# Editing a minibinder against SsrA-binding protein

The target was bacterial SsrA-binding protein: MKKERRKIVTENKKARFNYFIIDEYEAGMVLLGTEVKSLRIGRGHLKDSYARIRKGEVFVHQMHIGPYPFAYHENHEPLRTRKLLLHKHEIKRLIGKINEKGLALIPLRIYFKEGKAKMSLGLAKGKRSYDKRESIRRQDEKRDMERERKGM

The starting binder was a 67-residue minibinder: QKDELLSIDEIEKLIKKLFPKEDDAEEFHLFLQDRVGEYDDDGTIVIPITREKFFKLYLEFLEERNQ

A model of the two together, with the target as the first chain:
């Protein structure tokens, strides 16, 4: 049935609290067999994860995929760095936008779509760091103008 | 039901004892997620059930497979 919904594995709920999300991209993931099995049973965690672009490729760090509990053989390393699969034009756009100060690539959720594991990758701006620095700068500018007037 | 909720590790340990075959264990884990799965504060699926509820669901699972 074509209306089958995406099956959400996990969401990075704290990311939406800490960041303004500017754009979202659907990415594939290069995963090991036990990692896919673990995600199917919900053993993914995105807390504190982030992505980096290196030499034209995108990698996710700190994405925890728990060991597959029913494996009889070797399992994967839970915090292994993993390659994300995006279209080349999307990576080019991200490179151009990431040059803006204060922007980050933050995993927002992992889900299954048509049997394949996908990630929603967010281009995000930090709320606390950006708002704090900007607020302090505006306050400093305001105080400087007030001192100049009084110095008259 | 103040009674201790099972951790995910405890649930998985119980599943391994009940279902020696990997495919059966995975199938029952997915059954539990469908019936009683929830998302915790970190966005991870948890199965917040007591031991009593676990075994009730185990029996339901076996009944459905016997059709």
């Amino acid at each position: 049935m074509k209306k089958e919904r995406r099956k959400i594995v996990t969401e990075n709920k704290k990311a939406r609290f800490n960041y303004f999300i500017i754009d979202e991209y659907e990415a594939g993931m290069v995963l090991l067999g036990t990692e896919v099995k673990s995600l199917r049973i919900g053993r993914g965690h995105l807390k504190d994860s982030y992505a980096r672009i290196r030499k034209g490729e995108v990698f996710v760090h700190q994405m925890h995929i728990g060991p597959y509990p029913f494996a009889y053989h070797e399992n994967h390393e839970p915090l292994r760095t993993r390659k994300l699969l995006l279209h080349k034009h999307e990576i080019k756009r991200l490179i151009g936008k990431i040059n803006e100060k204060g922007l980050a690539l933050i995993p927002l959720r992992i889900y299954f779509k048509e049997g394949k594991a996908k990630m929603s990758l967010g281009l995000a701006k930090g709320k606390r760091s950006y708002d704090k620095r900007e607020s302090i700068r505006r306050q400093d500018e305001k105080r400087d103008m007030e001192r100049e007037r009084k110095g008259m | 039901q103040k009674d201790e909720l099972l951790s995910i590790d405890e649930i998985e340990k119980l599943i391994k004892k009940l279902f020696p075959k990997e495919d059966d264990a995975e199938e029952f884990h997915l059954f539990l997620q469908d019936r009683v799965g929830e998302y915790d504060d970190d966005g991870t699926i948890v199965i917040p059930i007591t031991r009593e509820k676990f075994f009730k669901l185990y029996l339901e699972f076996l009944e459905e497979r016997n059709q």

Every structure and binding outcome described here came from computation, and none from experiment.

## The binder's second helix and its surroundings

Step 1 put isoleucine in place of the binder's Ala25 and threonine in place of its Asp42, and predicted affinity was lower. Neither the variant nor the starting design could be placed reliably on the target, so contacts could not explain the loss. The starting design remained the template, the best design so far on which each step was built.

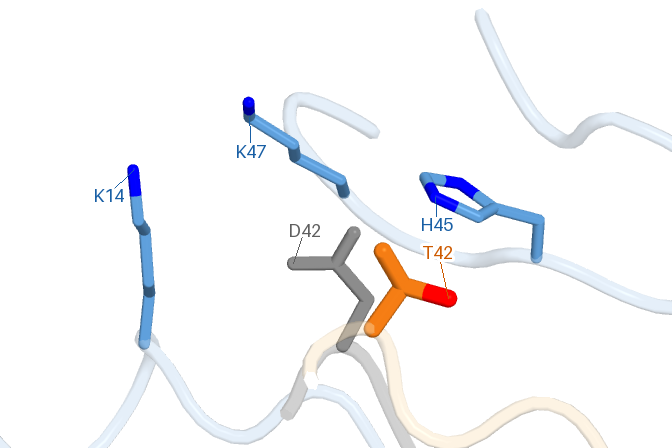
Threonine in place of Asp42, with the old side chain in gray, the new one in orange, and target Lys14, His45 and Lys47 in blue. The close-ups each come from a single predicted structure, whose polar contacts are dashed; some don't hold up in repeat predictions, and the text doesn't count them.

Step 2, glutamine in place of Thr44 in the binder's second strand, left predicted affinity about the same. The longer polar side chain did not settle the binder's position, and it was not kept.

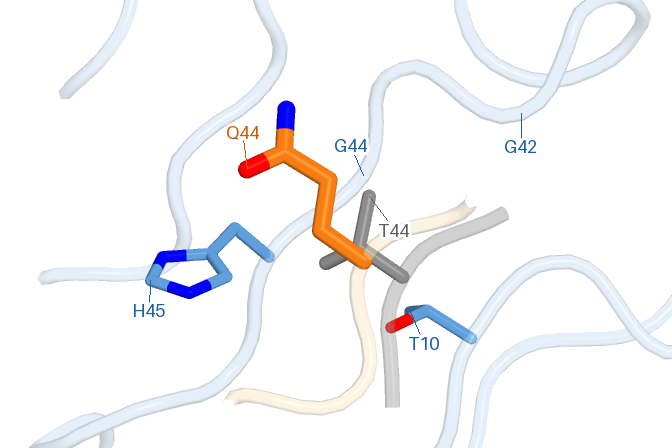
Glutamine in place of Thr44, with target Thr10, Gly42, Gly44 and His45.

In step 3, with methionine in place of Gln33 and tryptophan in place of Asp40, the modelled interaction got weaker. The edits made the binder's second helix and first strand more hydrophobic, but without a dependable complex neither could be singled out. Both were dropped.

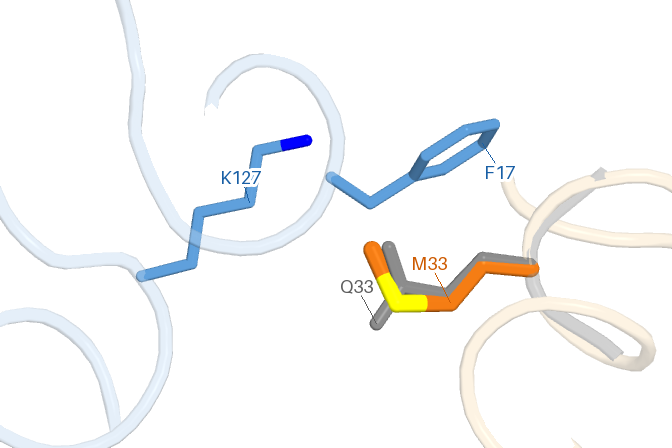
Methionine in place of Gln33, with the old binder laid onto the new pose near target Phe17 and Lys127.

Step 4 tried aspartate in place of Leu30, and expected affinity hardly moved. The docking stayed uncertain with this extra charge on the second helix, and the template kept its leucine.

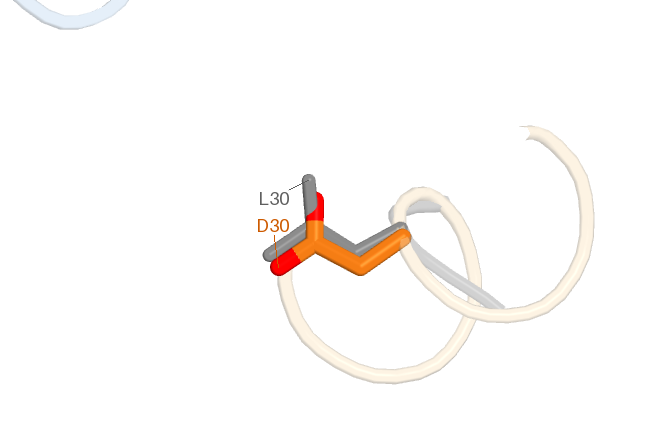
Aspartate in place of Leu30, with the old binder laid onto the new pose and no target residue close enough to draw.

Isoleucine in place of Lys21, in step 5, made no real difference to predicted affinity. Trading a charge for a hydrophobic group in this binder loop produced no defined binding mode, so the edit was set aside.

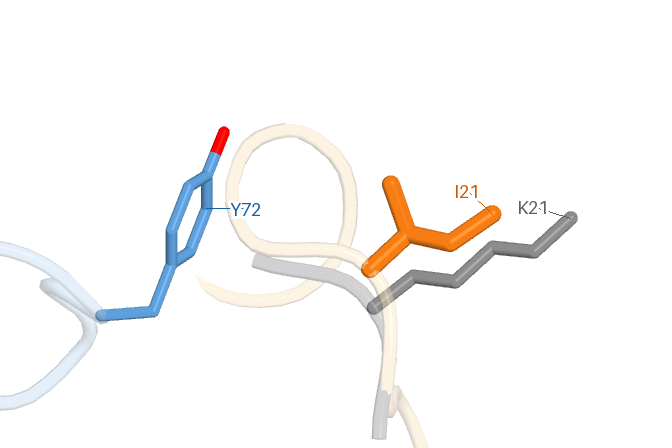
Isoleucine in place of Lys21, with target Tyr72.

Step 6 put tyrosine in place of Leu30 and was expected to reduce affinity. The aromatic ring fared worse than aspartate had, though no trustworthy contacts showed why. Leucine stayed.

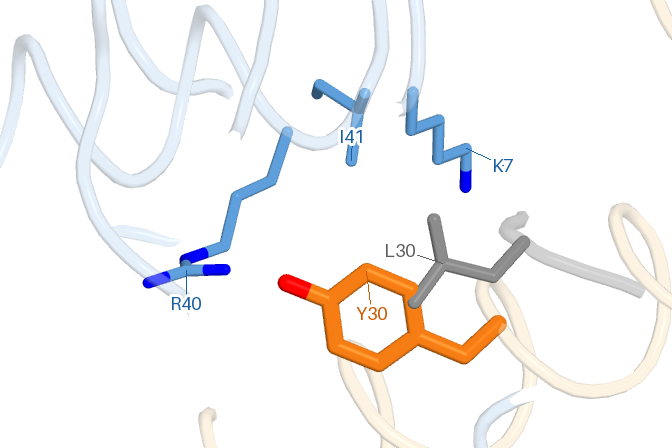
Tyrosine in place of Leu30, with target Lys7, Arg40 and Ile41.

Step 7 combined tyrosine in place of Asp9 with phenylalanine in place of His29, and the modelled interaction was essentially unchanged. These edits, in the first and second helices, left the binder's placement unresolved and were not retained.

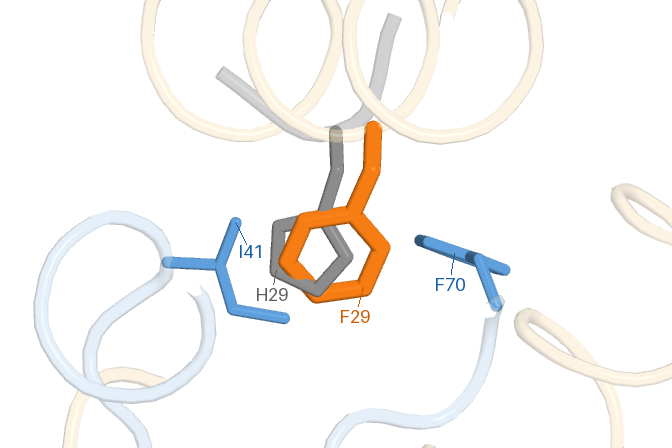
Phenylalanine in place of His29, with target Ile41 and Phe70.

With tyrosine in place of His29 and arginine in place of Gly43, step 8 gave lower predicted affinity. Replacing glycine restricts a backbone, here that of the binder's second strand, but the uncertain complex supported no particular explanation. The starting design was still the template.

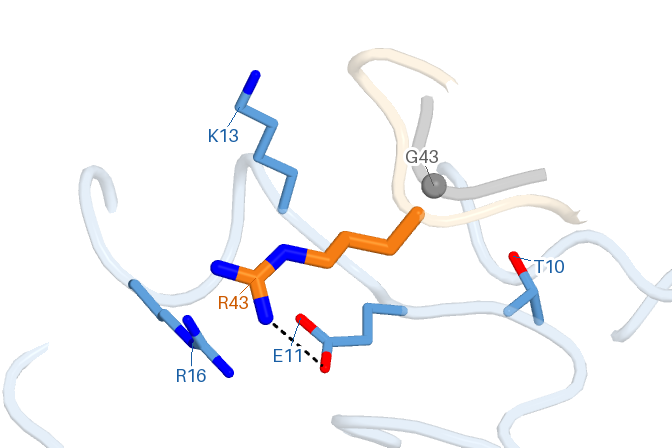
Arginine in place of Gly43, with target Thr10, Glu11, Lys13 and Arg16.

## The helices and the target loop around Phe70

Step 9 put valine in place of Glu12, and predicted affinity was higher. The binder now took a well-defined position, with Val12 of its first helix resting against target Pro69. A small hydrophobic side chain probably suited the proline ring better than a carboxylate, which is costly to strip of water. This variant became the template.

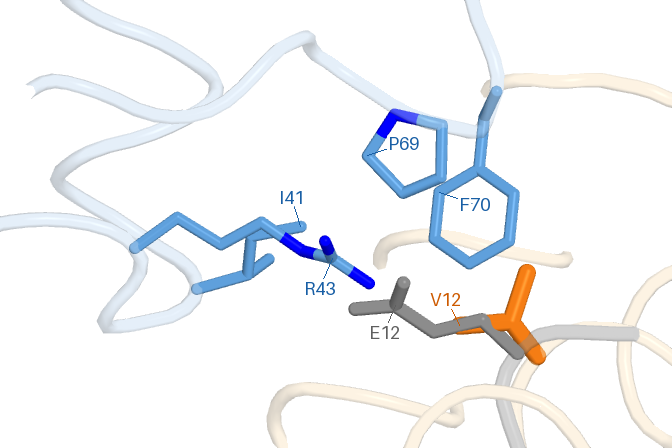
Valine in place of Glu12, with target Ile41, Arg43, Pro69 and Phe70.

Step 10, phenylalanine in place of Glu26, was expected to enhance affinity. From the second helix, the glutamate had made a hydrogen bond to target Tyr68. The phenylalanine instead lay against target Lys37, Arg40, Ile41 and Tyr68, while the binder's Glu22 took up a hydrogen bond to that tyrosine. Lysine and arginine have long hydrocarbon stems, which may explain why a ring suited this positively charged patch. Phe26 was carried forward.

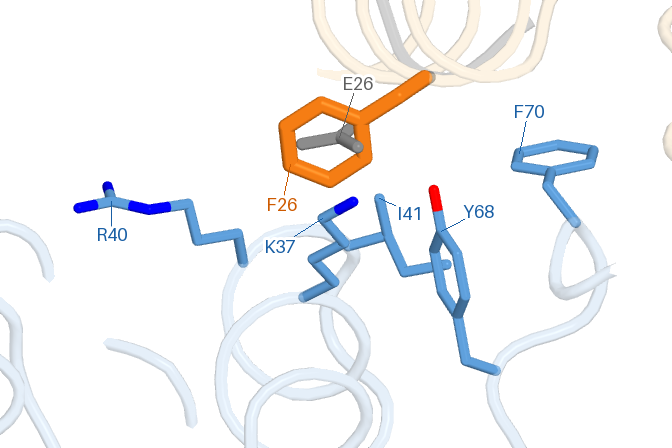
Phenylalanine in place of Glu26, with target Lys37, Arg40, Ile41, Tyr68 and Phe70.

When step 11 put leucine in place of Ile15, the modelled interaction got weaker. Both side chains reached target Phe70 from the first helix, and the variant even added a salt bridge between binder Asp34 and target Lys7. The contacts therefore did not account for the loss, although isoleucine's branching may have fitted the ring better. The template kept Ile15.

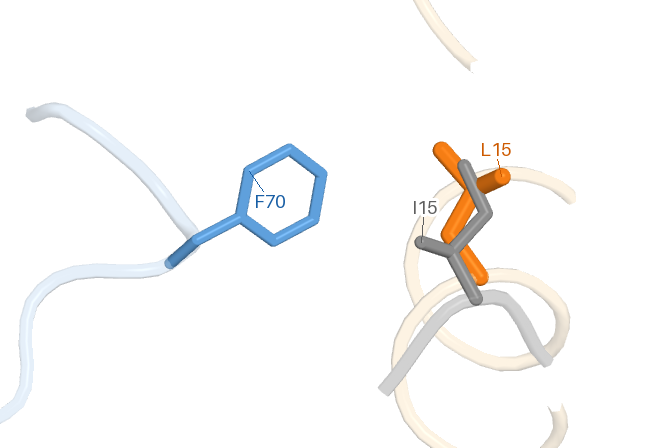
Leucine in place of Ile15, with target Phe70.

Step 12 paired lysine in place of Glu22 with glutamine in place of Thr44, and predicted affinity rose. Glu22, in the second helix, had formed a salt bridge with target Lys37 and a hydrogen bond to target Tyr68, while touching the target's Tyr68, Phe70 and Tyr72. Lys22 retained only the packing against the last two and added a hydrogen bond from its backbone to target Tyr72.

On the second strand, Thr44 had hydrogen-bonded to target His45 and leaned on it. Gln44 stayed against that histidine and made hydrogen bonds to target Thr10 and the backbone of target Gly44. Its longer reach may have helped once the binder had a settled position, but the same edit had been neutral in step 2, and neither edit was tested alone on this template. Both were kept.

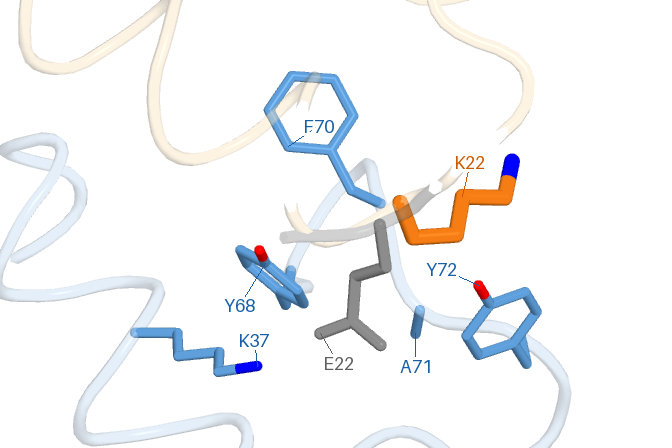
Lysine in place of Glu22, with target Lys37, Tyr68, Phe70, Ala71 and Tyr72.

## The binder's strands and the target's N-terminal segment

Step 13 put glutamate in place of Asp40, and predicted affinity was far lower. The aspartate, in the first strand, had only grazed target Lys13, yet with one extra methylene the binder could no longer be placed reliably. So slight a contact did not explain so large a loss. An effect on the binder's local fold was one possibility, and Asp40 stayed.

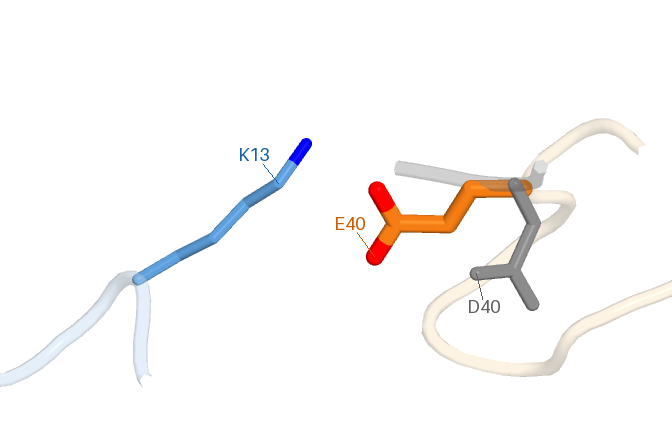
Glutamate in place of Asp40, with the variant laid onto the earlier design's pose near target Lys13.

With leucine in place of Tyr39, in step 14, the modelled interaction got much stronger. The tyrosine had hydrogen-bonded to the backbone of target Ile8, whereas leucine nestled against target Ile8 and Glu11. In the neighbouring strand, binder Gly43 gained a backbone-to-backbone hydrogen bond with target Glu11, and binder Ile45 met target Val9. The smaller side chain plausibly let the strands of the two proteins fit together more closely. Leu39 joined the template.

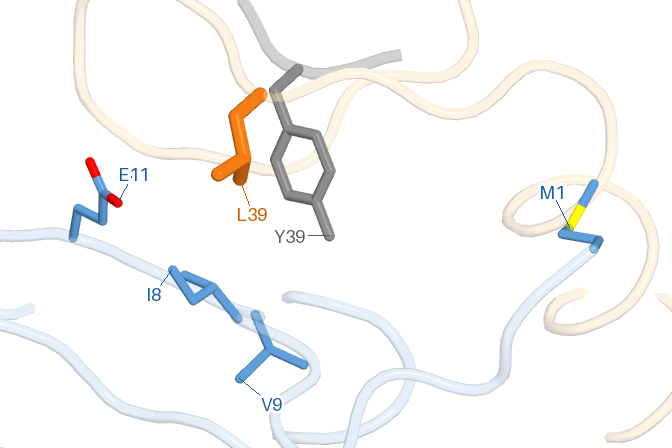
Leucine in place of Tyr39, with target Met1, Ile8, Val9 and Glu11.

## The second helix and target Arg40 and Ile41

Step 15, proline in place of Leu30, was expected to reduce affinity sharply. Leucine had lain against target Arg40. Proline touched target Ile41 instead, and binder Phe26 lost its own contact with that isoleucine. Proline lacks the amide hydrogen that helical hydrogen bonding requires, so it probably distorted the helix carrying Phe26. The edit was discarded.

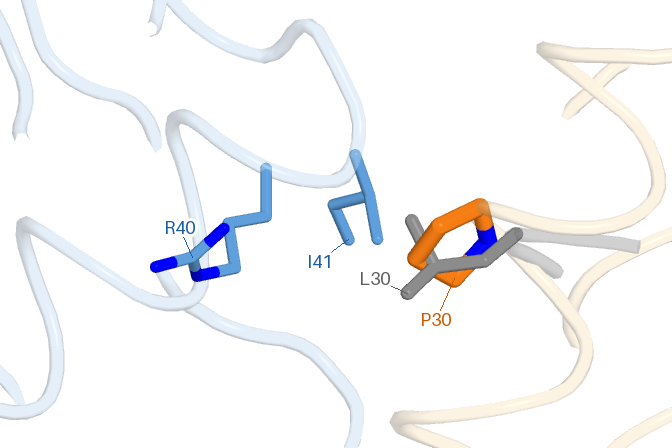
Proline in place of Leu30, with target Arg40 and Ile41.

Step 16 put serine in place of Lys21 and leucine in place of Gln33, and predicted affinity fell. Lys21 had brushed target Tyr72, while serine found no lasting partner. Leu33 preserved the packing against target Ile41 but could not replace glutamine's hydrogen bond to the backbone of target Arg40.

Farther away, binder Val12 lost contact with target Phe70, and binder Gln44 lost its hydrogen bond to target Gly44. These changes suggested that the binder had shifted, though the effects of the two edits could not be separated. Neither was kept.

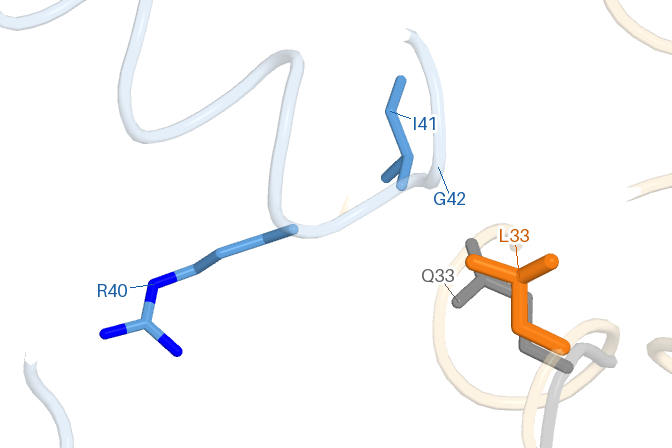
Leucine in place of Gln33, with target Arg40, Ile41 and Gly42.

## The whole interface

The best design was the template from step 14, carrying Val12, Lys22, Phe26, Leu39 and Gln44. Its interface was modelled with confidence, and its predicted affinity was far higher than that of the starting design.

Its sequence was: QKDELLSIDEIVKLIKKLFPKKDDAFEFHLFLQDRVGELDDDGQIVIPITREKFFKLYLEFLEERNQ

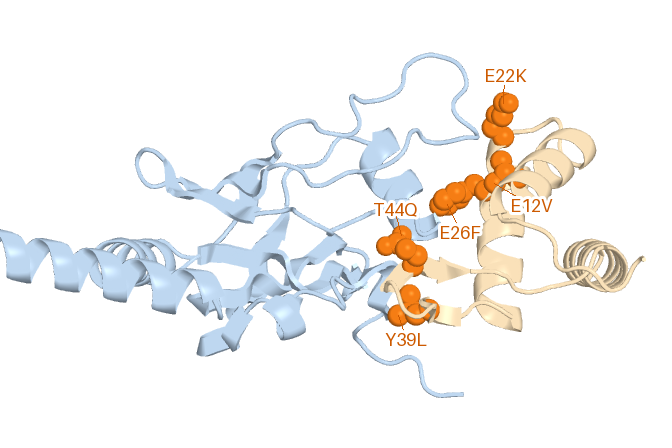
The final complex, with the target in pale blue, the binder in pale orange, and side chains that differ from the start as orange spheres.

At the target's Pro69 and Phe70, the predictions favored compact, branched hydrophobic side chains: valine at binder position 12, and isoleucine over leucine at 15. The binder's Lys16, Lys22, Ala25 and His29 completed the packing around target Phe70.

Along the target helix bearing Lys37, Arg40 and Ile41, they favored an aromatic ring at binder position 26. It was supported by Leu30 and by Gln33, whose amide could hydrogen-bond to the target backbone.

Beside the target strand from Ile8 to Glu11, they favored leucine over tyrosine at binder position 39, with Gly43 providing backbone pairing and Ile45 hydrophobic contact. The longer polar Gln44 was favored only as part of a pair with Lys22.

The predictions argued most strongly against proline at position 30 in the binder's helix and against lengthening Asp40 to glutamate. They also disfavored replacing Lys21 and Gln33 together with serine and leucine. Chemical similarity was no guarantee of a harmless edit, and at positions 26 and 39 the models preferred hydrophobic packing to the hydrogen bond it replaced.